Engineer: What stands out on this target is a leucine in the middle of a run of arginines: a greasy foothold surrounded by positive charge. Which protein is it, and what is the binder?

Analyst: The target is the Retrovirus-related Pol polyprotein from Elysia marginata, perhaps one domain of it. The binder is an 88-residue minibinder. Structures and outcomes alike are computed, not measured: the binding effects are plausible, but they remain predictions.

Target sequence: MSYFDPSKPTDIIVDASPCGLGAILTQKGHVICYGSRALTQVESRYSQTEREMLAVVYGVEKFYMYLYGSKFTVTTDHKPLLGIVNSSKPCSTRFERWRLRLMPYEFNLGYSPGKLS

Starting binder sequence: SEAEKIMKKIEYYIKKLKEINRTGKILSEKEARELVKNIIELMLAGRRLSAKSKDKKEAKYRMNRLKEIAKLLPKNPKLFFAYLKELQ

The predicted pose of the binder on its target:
């Protein structure tokens, strides 16, 4: 694992499965740290898109000490999420509340098909 | 108009949060909770108004000002904790 360097571009890679959330903090392809947690019983019944959005919220908040105050990139393998995160259109109360939790941060959301790159 | 009333509230809360952050004013739990609830209601109303707006420049400006509110919250830990808790 590598040490965090504030002068380098920062990326997080997020993933969701039916049972858990994962996030990896990277710089220039080197892993700085990672986190995971199990979904609660309620969260396990969310849609795939909801779980992937929750993974973004989880990853950003997990690594806030590295991420707040600078611009970073979040990478997902769930392409529909790009439309939801970047849209100003009304959506469910759950998504709106997650958008508000992310609002203090500056990031681009990117898509990478297949397994986490 | 509704847009004017919302923009006045947005600017009011930007000024209020900047003053709280500048002075280091200590808020009670009740004060923090009330301020946060009002801010969340305003942010939801402002986002809904912007989604309906035909004036894209005005909507973008409003969203940027709402983001300014959001960026001011983490500078006061009690307010930020209340904000995250209310949004859970």
């Amino acid at each position: 694992m590598s040490y965090f360097d504030p002068s380098k571009p920062t990326d997080i890679i997020v993933d969701a499965s039916p049972c858990g959330l994962g996030a990896i903090l990277t710089q220039k392809g080197h892993v700085i740290c990672y986190g995971s947690r199990a979904l609660t019983q309620v969260e396990s019944r969310y849609s795939q898109t909801e779980r992937e959005m929750l993974a973004v919220v989880y990853g950003v908040e997990k690594f806030y000490m590295y991420l707040y105050g600078s611009k970073f990139t979040v990478t997902t393998d769930h392409k529909p999420l790009l439309g939801i995160v970047n849209s100003s259109k009304p959506c469910s109360t759950r998504f709106e509340r997650w958008r508000l939790r992310l609002m203090p941060y500056e990031f681009n959301l990117g898509y990478s098909p297949g397994k986490l790159s | 108009s509704e847009a004017e009333k919302i923009m006045k509230k947005i600017e009011y809360y930007i000024k209020k949060l900047k003053e709280i952050n500048r002075t280091g004013k200590i808020l009670s739990e009740k004060e923090a909770r009330e301020l946060v609830k009002n801010i969340i209601e305003l942010m939801l109303a402002g986002r809904r108004l912007s989604a309906k707006s035909k004036d894209k420049k005005e909507a973008k400006y409003r969203m940027n000002r709402l983001k300014e509110i959001a960026k001011l919250l983490p500078k006061n830990p009690k307010l930020f904790f209340a904000y995250l808790k209310e949004l859970q």

Engineer: So the leucine is the target's L100, with R97, R99 and R101 around it. How does the starting binder meet it?

Analyst: In the model, binder residues M43, L44, Y83 and L87 all pack on L100. Nearby, the binder's R47 forms a salt bridge with the target's E96, while K67 and K71 pair with its E106. Binder residues A70 and P74 lie against the target's P104.

Engineer: The first step is K71→E, on the binder's helix 3. Does it improve binding, or is it a liability?

Analyst: Neither; it's predicted neutral, so the starting design stays the running best. K71 has a salt bridge with the target's E106, and its backbone hydrogen-bonds to Y68. E71 keeps the backbone bond and packs on P104, but puts like charge near E106. The retained contacts may offset the lost charge pairing.

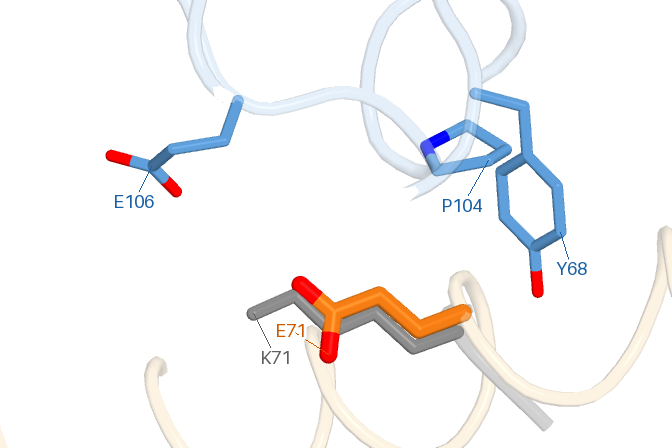
Close-up of K71→E, with the old side chain gray, the new one orange, and target residues Y68, P104 and E106 blue. Each close-up shows one of several predicted models, with close polar atoms joined by dashes; some don't hold up in repeat predictions, and the text doesn't count them.

Engineer: Next, E58→K, also on helix 3. Categorise it: affinity-enhancing, affinity-reducing, or affinity-neutral.

Analyst: Affinity-enhancing, by prediction, so K58 is carried forward in the running best. Neither E58 nor K58 has a steady contact with the target. The substitution swaps negative charge for positive, but the contacts don't explain the gain.

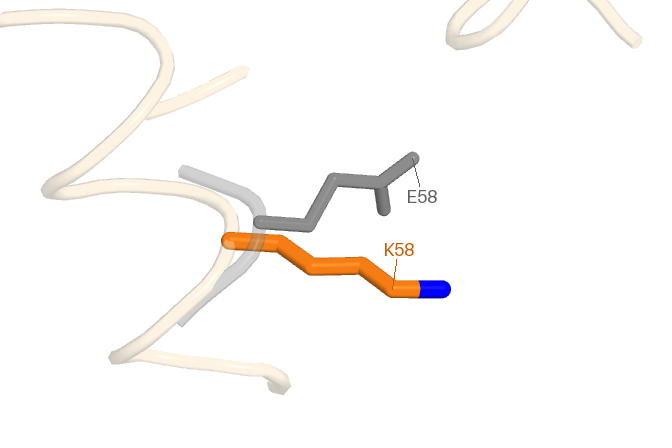
Close-up of E58→K, with no target residue near enough to be drawn.

Engineer: The following step is A70→L, on helix 3. Rate it: helps, hurts, or neutral?

Analyst: Hurts, and the predicted loss is large; A70 stays. Alanine packs on the target's M103 and P104. With leucine, the model no longer settles on a reliable placement for the binder. Leucine is much bulkier, so the likely problem is lack of room.

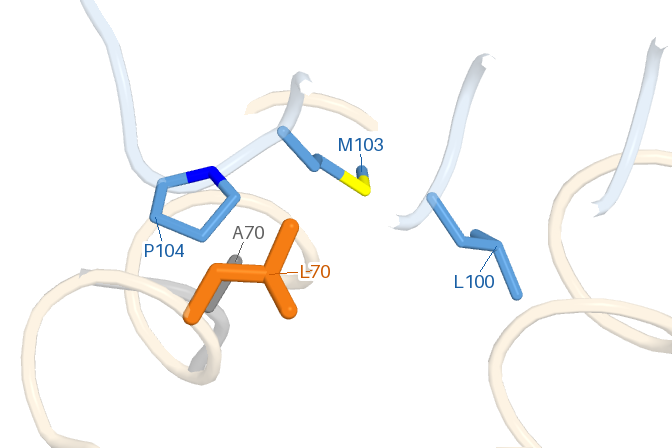
Close-up of A70→L, the variant laid onto the earlier design's pose, with target residues L100, M103 and P104.

Engineer: Now L66→M, on helix 3. Is the variant predicted to bind the target more strongly?

Analyst: No, it appears comparable, and the running best keeps L66. Both side chains make only light contact with the target's M103. Exchanging one flexible, nonpolar side chain for another of similar size probably changes little here.

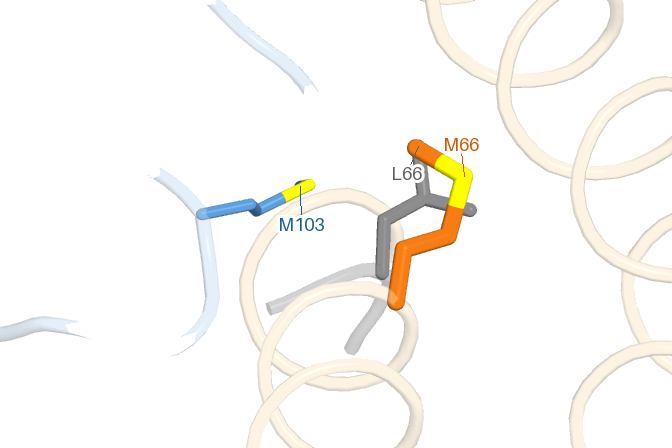
Close-up of L66→M, with target residue M103.

Engineer: On helix 4, the step is L84→F. Does it improve binding, or is it a liability?

Analyst: Neither; the prediction is neutral, and L84 remains. Leucine only grazes the target's E61 and R101, whereas phenylalanine packs on E61. The binder's Y83 also gains packing on P104, but Q88 loses its backbone hydrogen bond to R97. These gains and losses may roughly cancel.

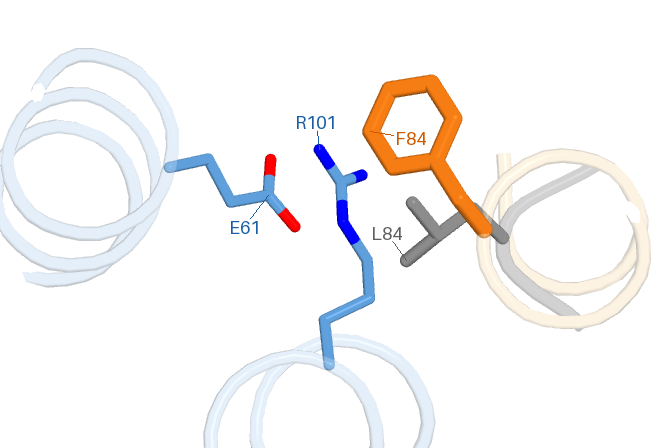
Close-up of L84→F, with target residues E61 and R101.

Engineer: Back to position 71, this time K71→N. Categorise it: affinity-enhancing, affinity-reducing, or affinity-neutral.

Analyst: Affinity-reducing, with a large predicted drop, so K71 stays. Lysine's salt bridge with the target's E106 and its backbone bond to Y68 both disappear. N71 only skims Y68, M103 and P104, and the binder's Q88 loses its backbone bond to R97.

Engineer: But glutamate gives up the salt bridge too.

Analyst: Yes, so that loss alone can't account for the drop. Asparagine is shorter than either lysine or glutamate, and may simply reach too little of the target.

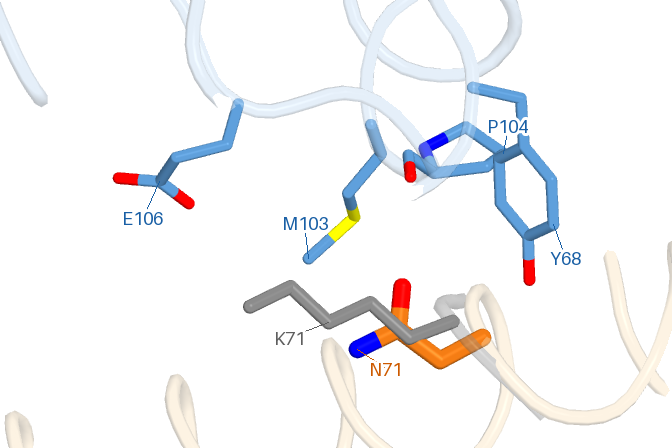
Close-up of K71→N, with target residues Y68, M103, P104 and E106.

Engineer: Next is L87→Q, on helix 4. Rate it: helps, hurts, or neutral?

Analyst: Hurts, by a large predicted margin; L87 is kept. Leucine packs on the target's R97, L100 and R101, and its backbone bonds to R97. With glutamine, the modelled binder has no dependable position on the target. A polar side chain is probably a poor replacement for a greasy one against L100.

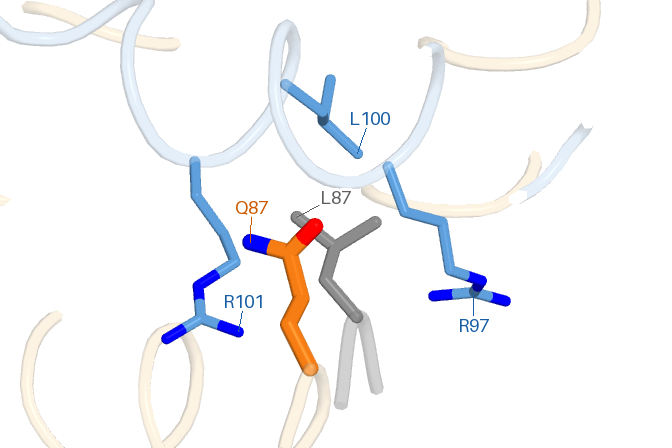
Close-up of L87→Q, with target residues R97, L100 and R101.

Engineer: On helix 3, consider P74→G. Is the variant predicted to bind more strongly?

Analyst: No, it appears comparable, so P74 stays in the running best. Proline packs on the target's Y68 and P104; glycine, with almost no side chain, makes only slight contact with Y64 and Y68. The binder's Y83 picks up packing on P104, which may compensate, although Q88 loses its backbone bond to R97.

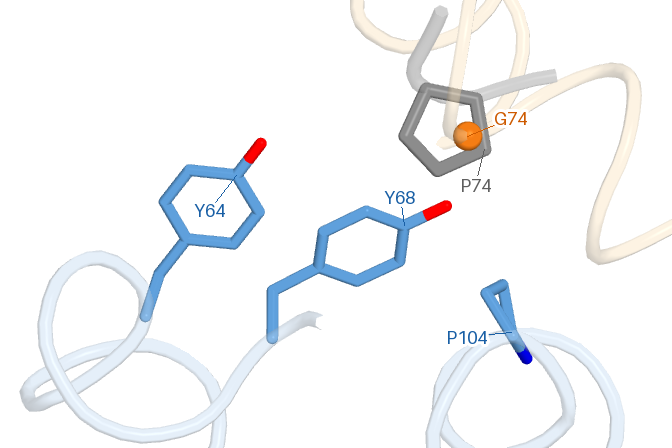
Close-up of P74→G, with target residues Y64, Y68 and P104.

Engineer: Then F81→E, on helix 4. Does it improve binding, or is it a liability?

Analyst: It improves binding, by prediction. E81 joins K58 in the running best. Neither phenylalanine nor glutamate touches the target steadily at this position, so the contacts leave the gain unexplained.

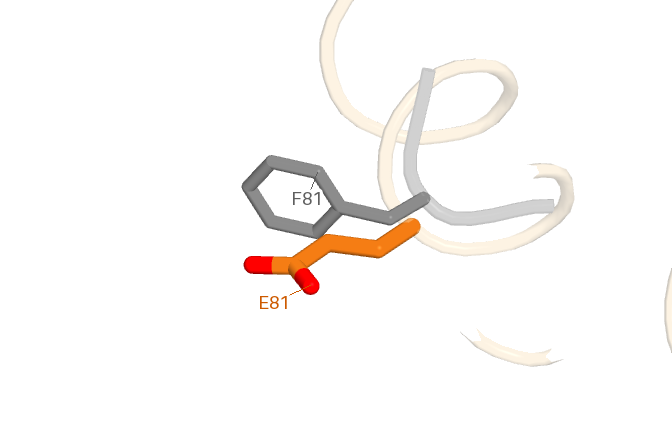
Close-up of F81→E, with no target residue near enough to be drawn.

Engineer: Still on helix 4, E86→A. Categorise it: affinity-enhancing, affinity-reducing, or affinity-neutral.

Analyst: Affinity-neutral, as predicted, and E86 is retained. The contact with the target's R97 is a hydrogen bond from the binder's backbone, and A86 preserves it. Removing the charged side chain therefore probably costs little.

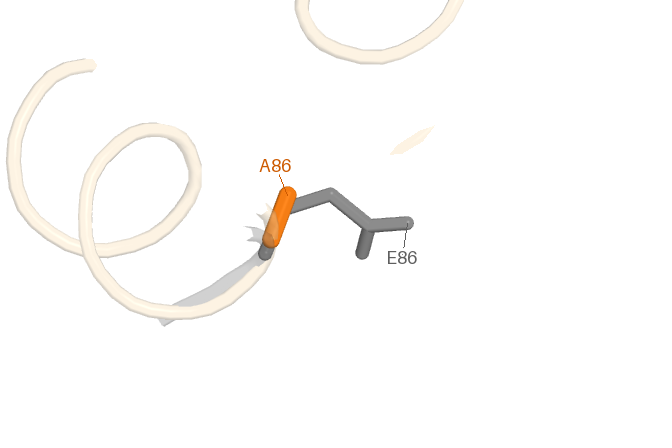
Close-up of E86→A, with no target residue near enough to be drawn.

Engineer: The next step is F80→Y, on helix 4. Rate it: helps, hurts, or neutral?

Analyst: Helps, according to the prediction, so the running best now carries K58, E81 and Y80. Both aromatic rings pack on the target's Y64, but tyrosine adds a hydrogen bond to Y105. The binder's K75 also gains packing on Y68. Tyrosine's extra polar group is a likely contributor, since phenylalanine can't make that bond.

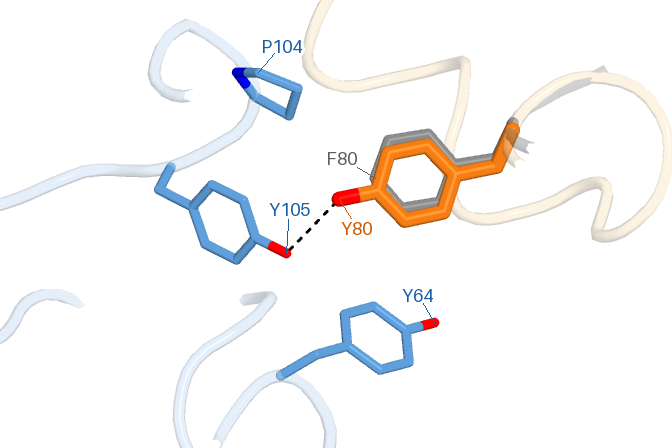
Close-up of F80→Y, with target residues Y64, P104 and Y105.

Engineer: Position 87 returns with L87→R. Is the variant predicted to bind more strongly?

Analyst: No, it appears to bind far more weakly, and L87 stays. As with glutamine, the model finds no trustworthy placement. Both replacements are polar where leucine is greasy, and arginine also brings positive charge towards the target's R97 and R101, which may add repulsion.

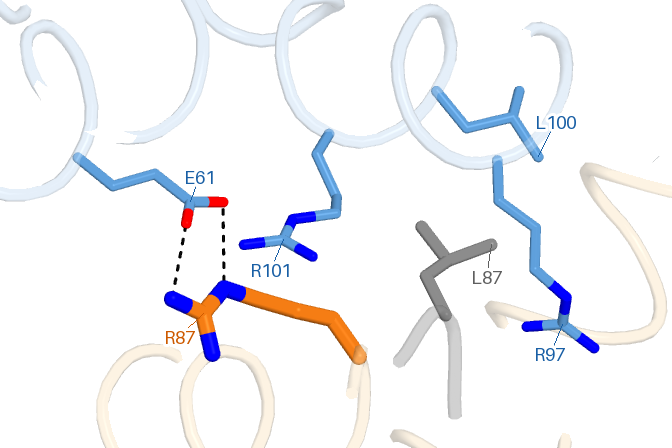
Close-up of L87→R, with target residues E61, R97, L100 and R101.

Engineer: On helix 2, the step is M43→Q. Does it improve binding, or is it a liability?

Analyst: Neither; it's predicted neutral, and M43 is kept. Both side chains pack on the target's L100 and M103. Elsewhere in the binder, P74 gains a backbone hydrogen bond to Y64 while K67 loses its packing on M103. Glutamine is close to methionine in length, which may be why it keeps the contacts.

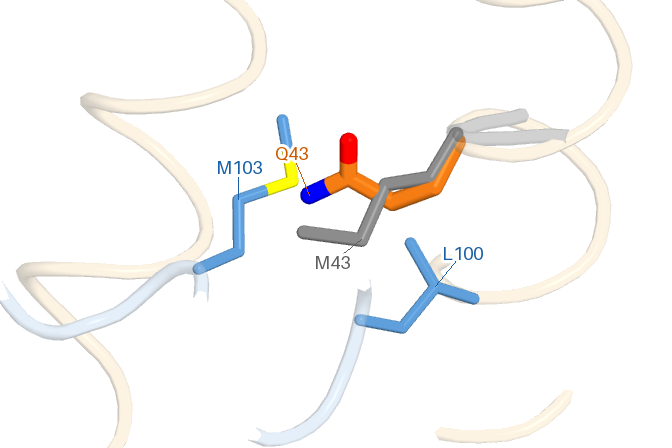
Close-up of M43→Q, with target residues L100 and M103.

Engineer: What about A70→V, a smaller step up in size than leucine? Categorise it: affinity-enhancing, affinity-reducing, or affinity-neutral.

Analyst: Affinity-reducing, and again the predicted loss is large; A70 remains. Valine still packs on the target's M103 and P104, but the binder's K67 loses its hydrogen bonds to the backbone of M103 and Y105, and K71 loses its packing on P104. Even modest extra bulk may push these neighbours out of place.

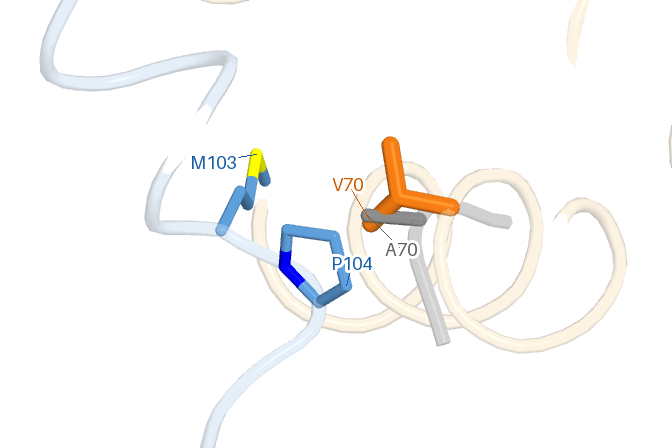
Close-up of A70→V, with target residues M103 and P104.

Engineer: Now L44→N, on helix 2. Rate it: helps, hurts, or neutral?

Analyst: Neutral, by prediction, so L44 stays. Leucine packs on the target's L100, and asparagine barely reaches it. Other binder residues shift: R47 packs on L100 instead of R99, Y80 gains packing on Y105 and Y83 on P104, while K71 loses its backbone bond to Y68. The new packing may make up for what is lost.

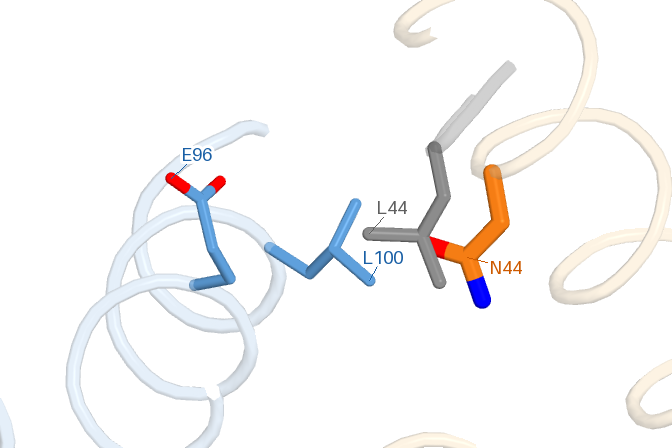
Close-up of L44→N, with target residues E96 and L100.

Engineer: Position 86 again, with E86→Q. Is the variant predicted to bind more strongly?

Analyst: No, it appears comparable, and E86 is kept. The backbone bond to the target's R97 gives way to a glancing contact. Alanine keeps that bond and is neutral too, so neither the bond nor the glutamate's charge looks decisive here.

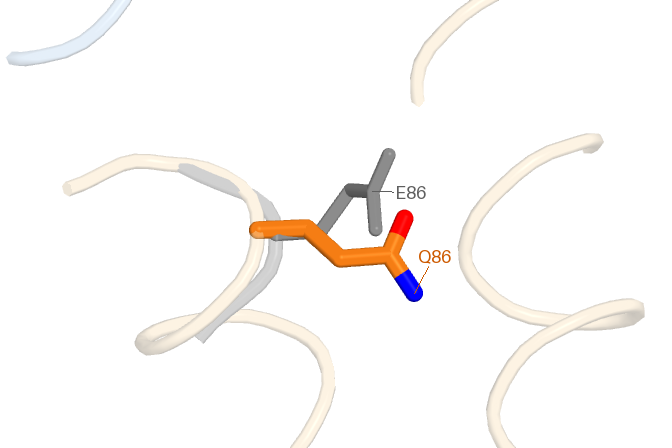
Close-up of E86→Q, with no target residue near enough to be drawn.

Engineer: Then A51→T, on helix 2. Does it improve binding, or is it a liability?

Analyst: Neither; the prediction is neutral, and A51 stays. Threonine keeps alanine's packing on the target's P90, and its side chain adds a hydrogen bond to the backbone of S88. However, the binder's L87 and Q88 lose their backbone bonds to R97, which may offset the gain.

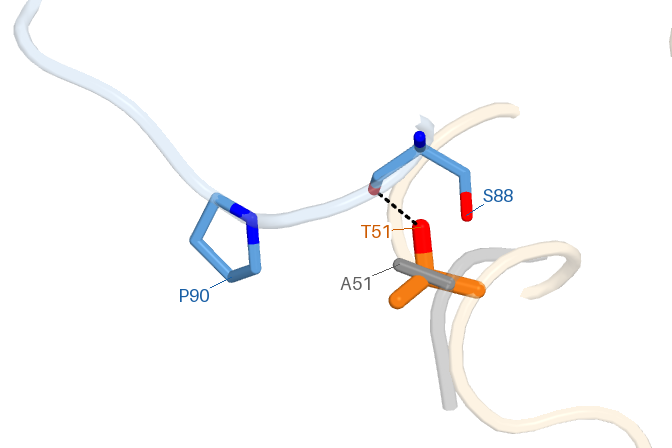
Close-up of A51→T, with target residues S88 and P90.

Engineer: And L66→I, on helix 3. Categorise it: affinity-enhancing, affinity-reducing, or affinity-neutral.

Analyst: Affinity-neutral, as predicted, so L66 remains. Isoleucine packs more firmly on the target's M103 than leucine does, but the binder's M43 loses its packing there and R47 loses its packing on R99. One contact seems to be traded for others.

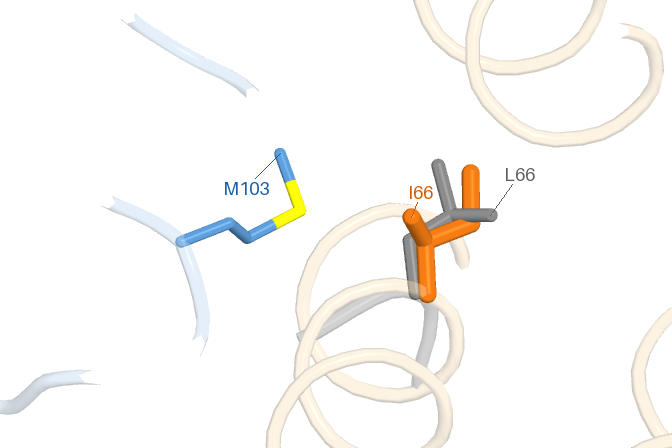
Close-up of L66→I, with target residue M103.

Engineer: Which design is best overall?

Analyst: The one combining E58→K, F81→E and F80→Y. It is predicted to bind far more strongly than the start, and its modelled interface is confidently placed.

Final binder sequence: SEAEKIMKKIEYYIKKLKEINRTGKILSEKEARELVKNIIELMLAGRRLSAKSKDKKKAKYRMNRLKEIAKLLPKNPKLYEAYLKELQ

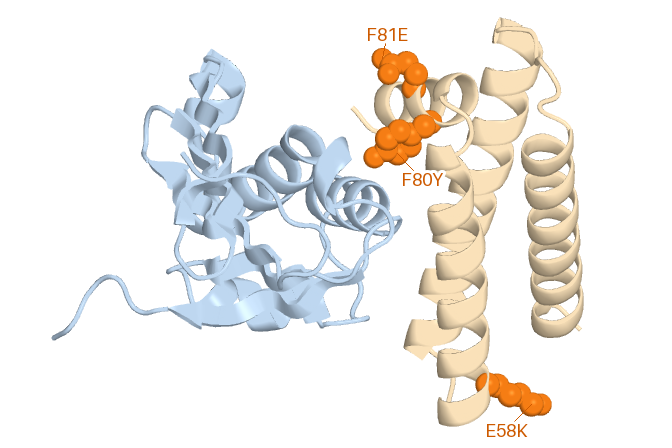
The whole final complex, target pale blue and binder pale orange, with the changed side chains K58, Y80 and E81 as orange spheres.

Engineer: What does this target want from a binder?

Analyst: The predictions favor a greasy residue at binder position 87, against the target's L100 and its flanking arginines; avoid glutamine or arginine there. They favor a small residue at 70, beside M103 and P104, since both valine and leucine are costly. At 80, they favor an aromatic ring that can also hydrogen-bond, as tyrosine does with Y105, though K75's added packing may share the credit.

Engineer: And the charged positions?

Analyst: At 71, lysine or glutamate is tolerated but asparagine is not, so pairing with E106 isn't the whole story. R47 and K67 form modelled salt bridges with E96 and E106; keeping them is sensible, but neither is tested. Lysine at 58 and glutamate at 81 are favored for reasons the contacts don't show. The substitutions tried at 43, 44, 51, 66, 74, 84 and 86 are each neutral alone, which says nothing about combining them.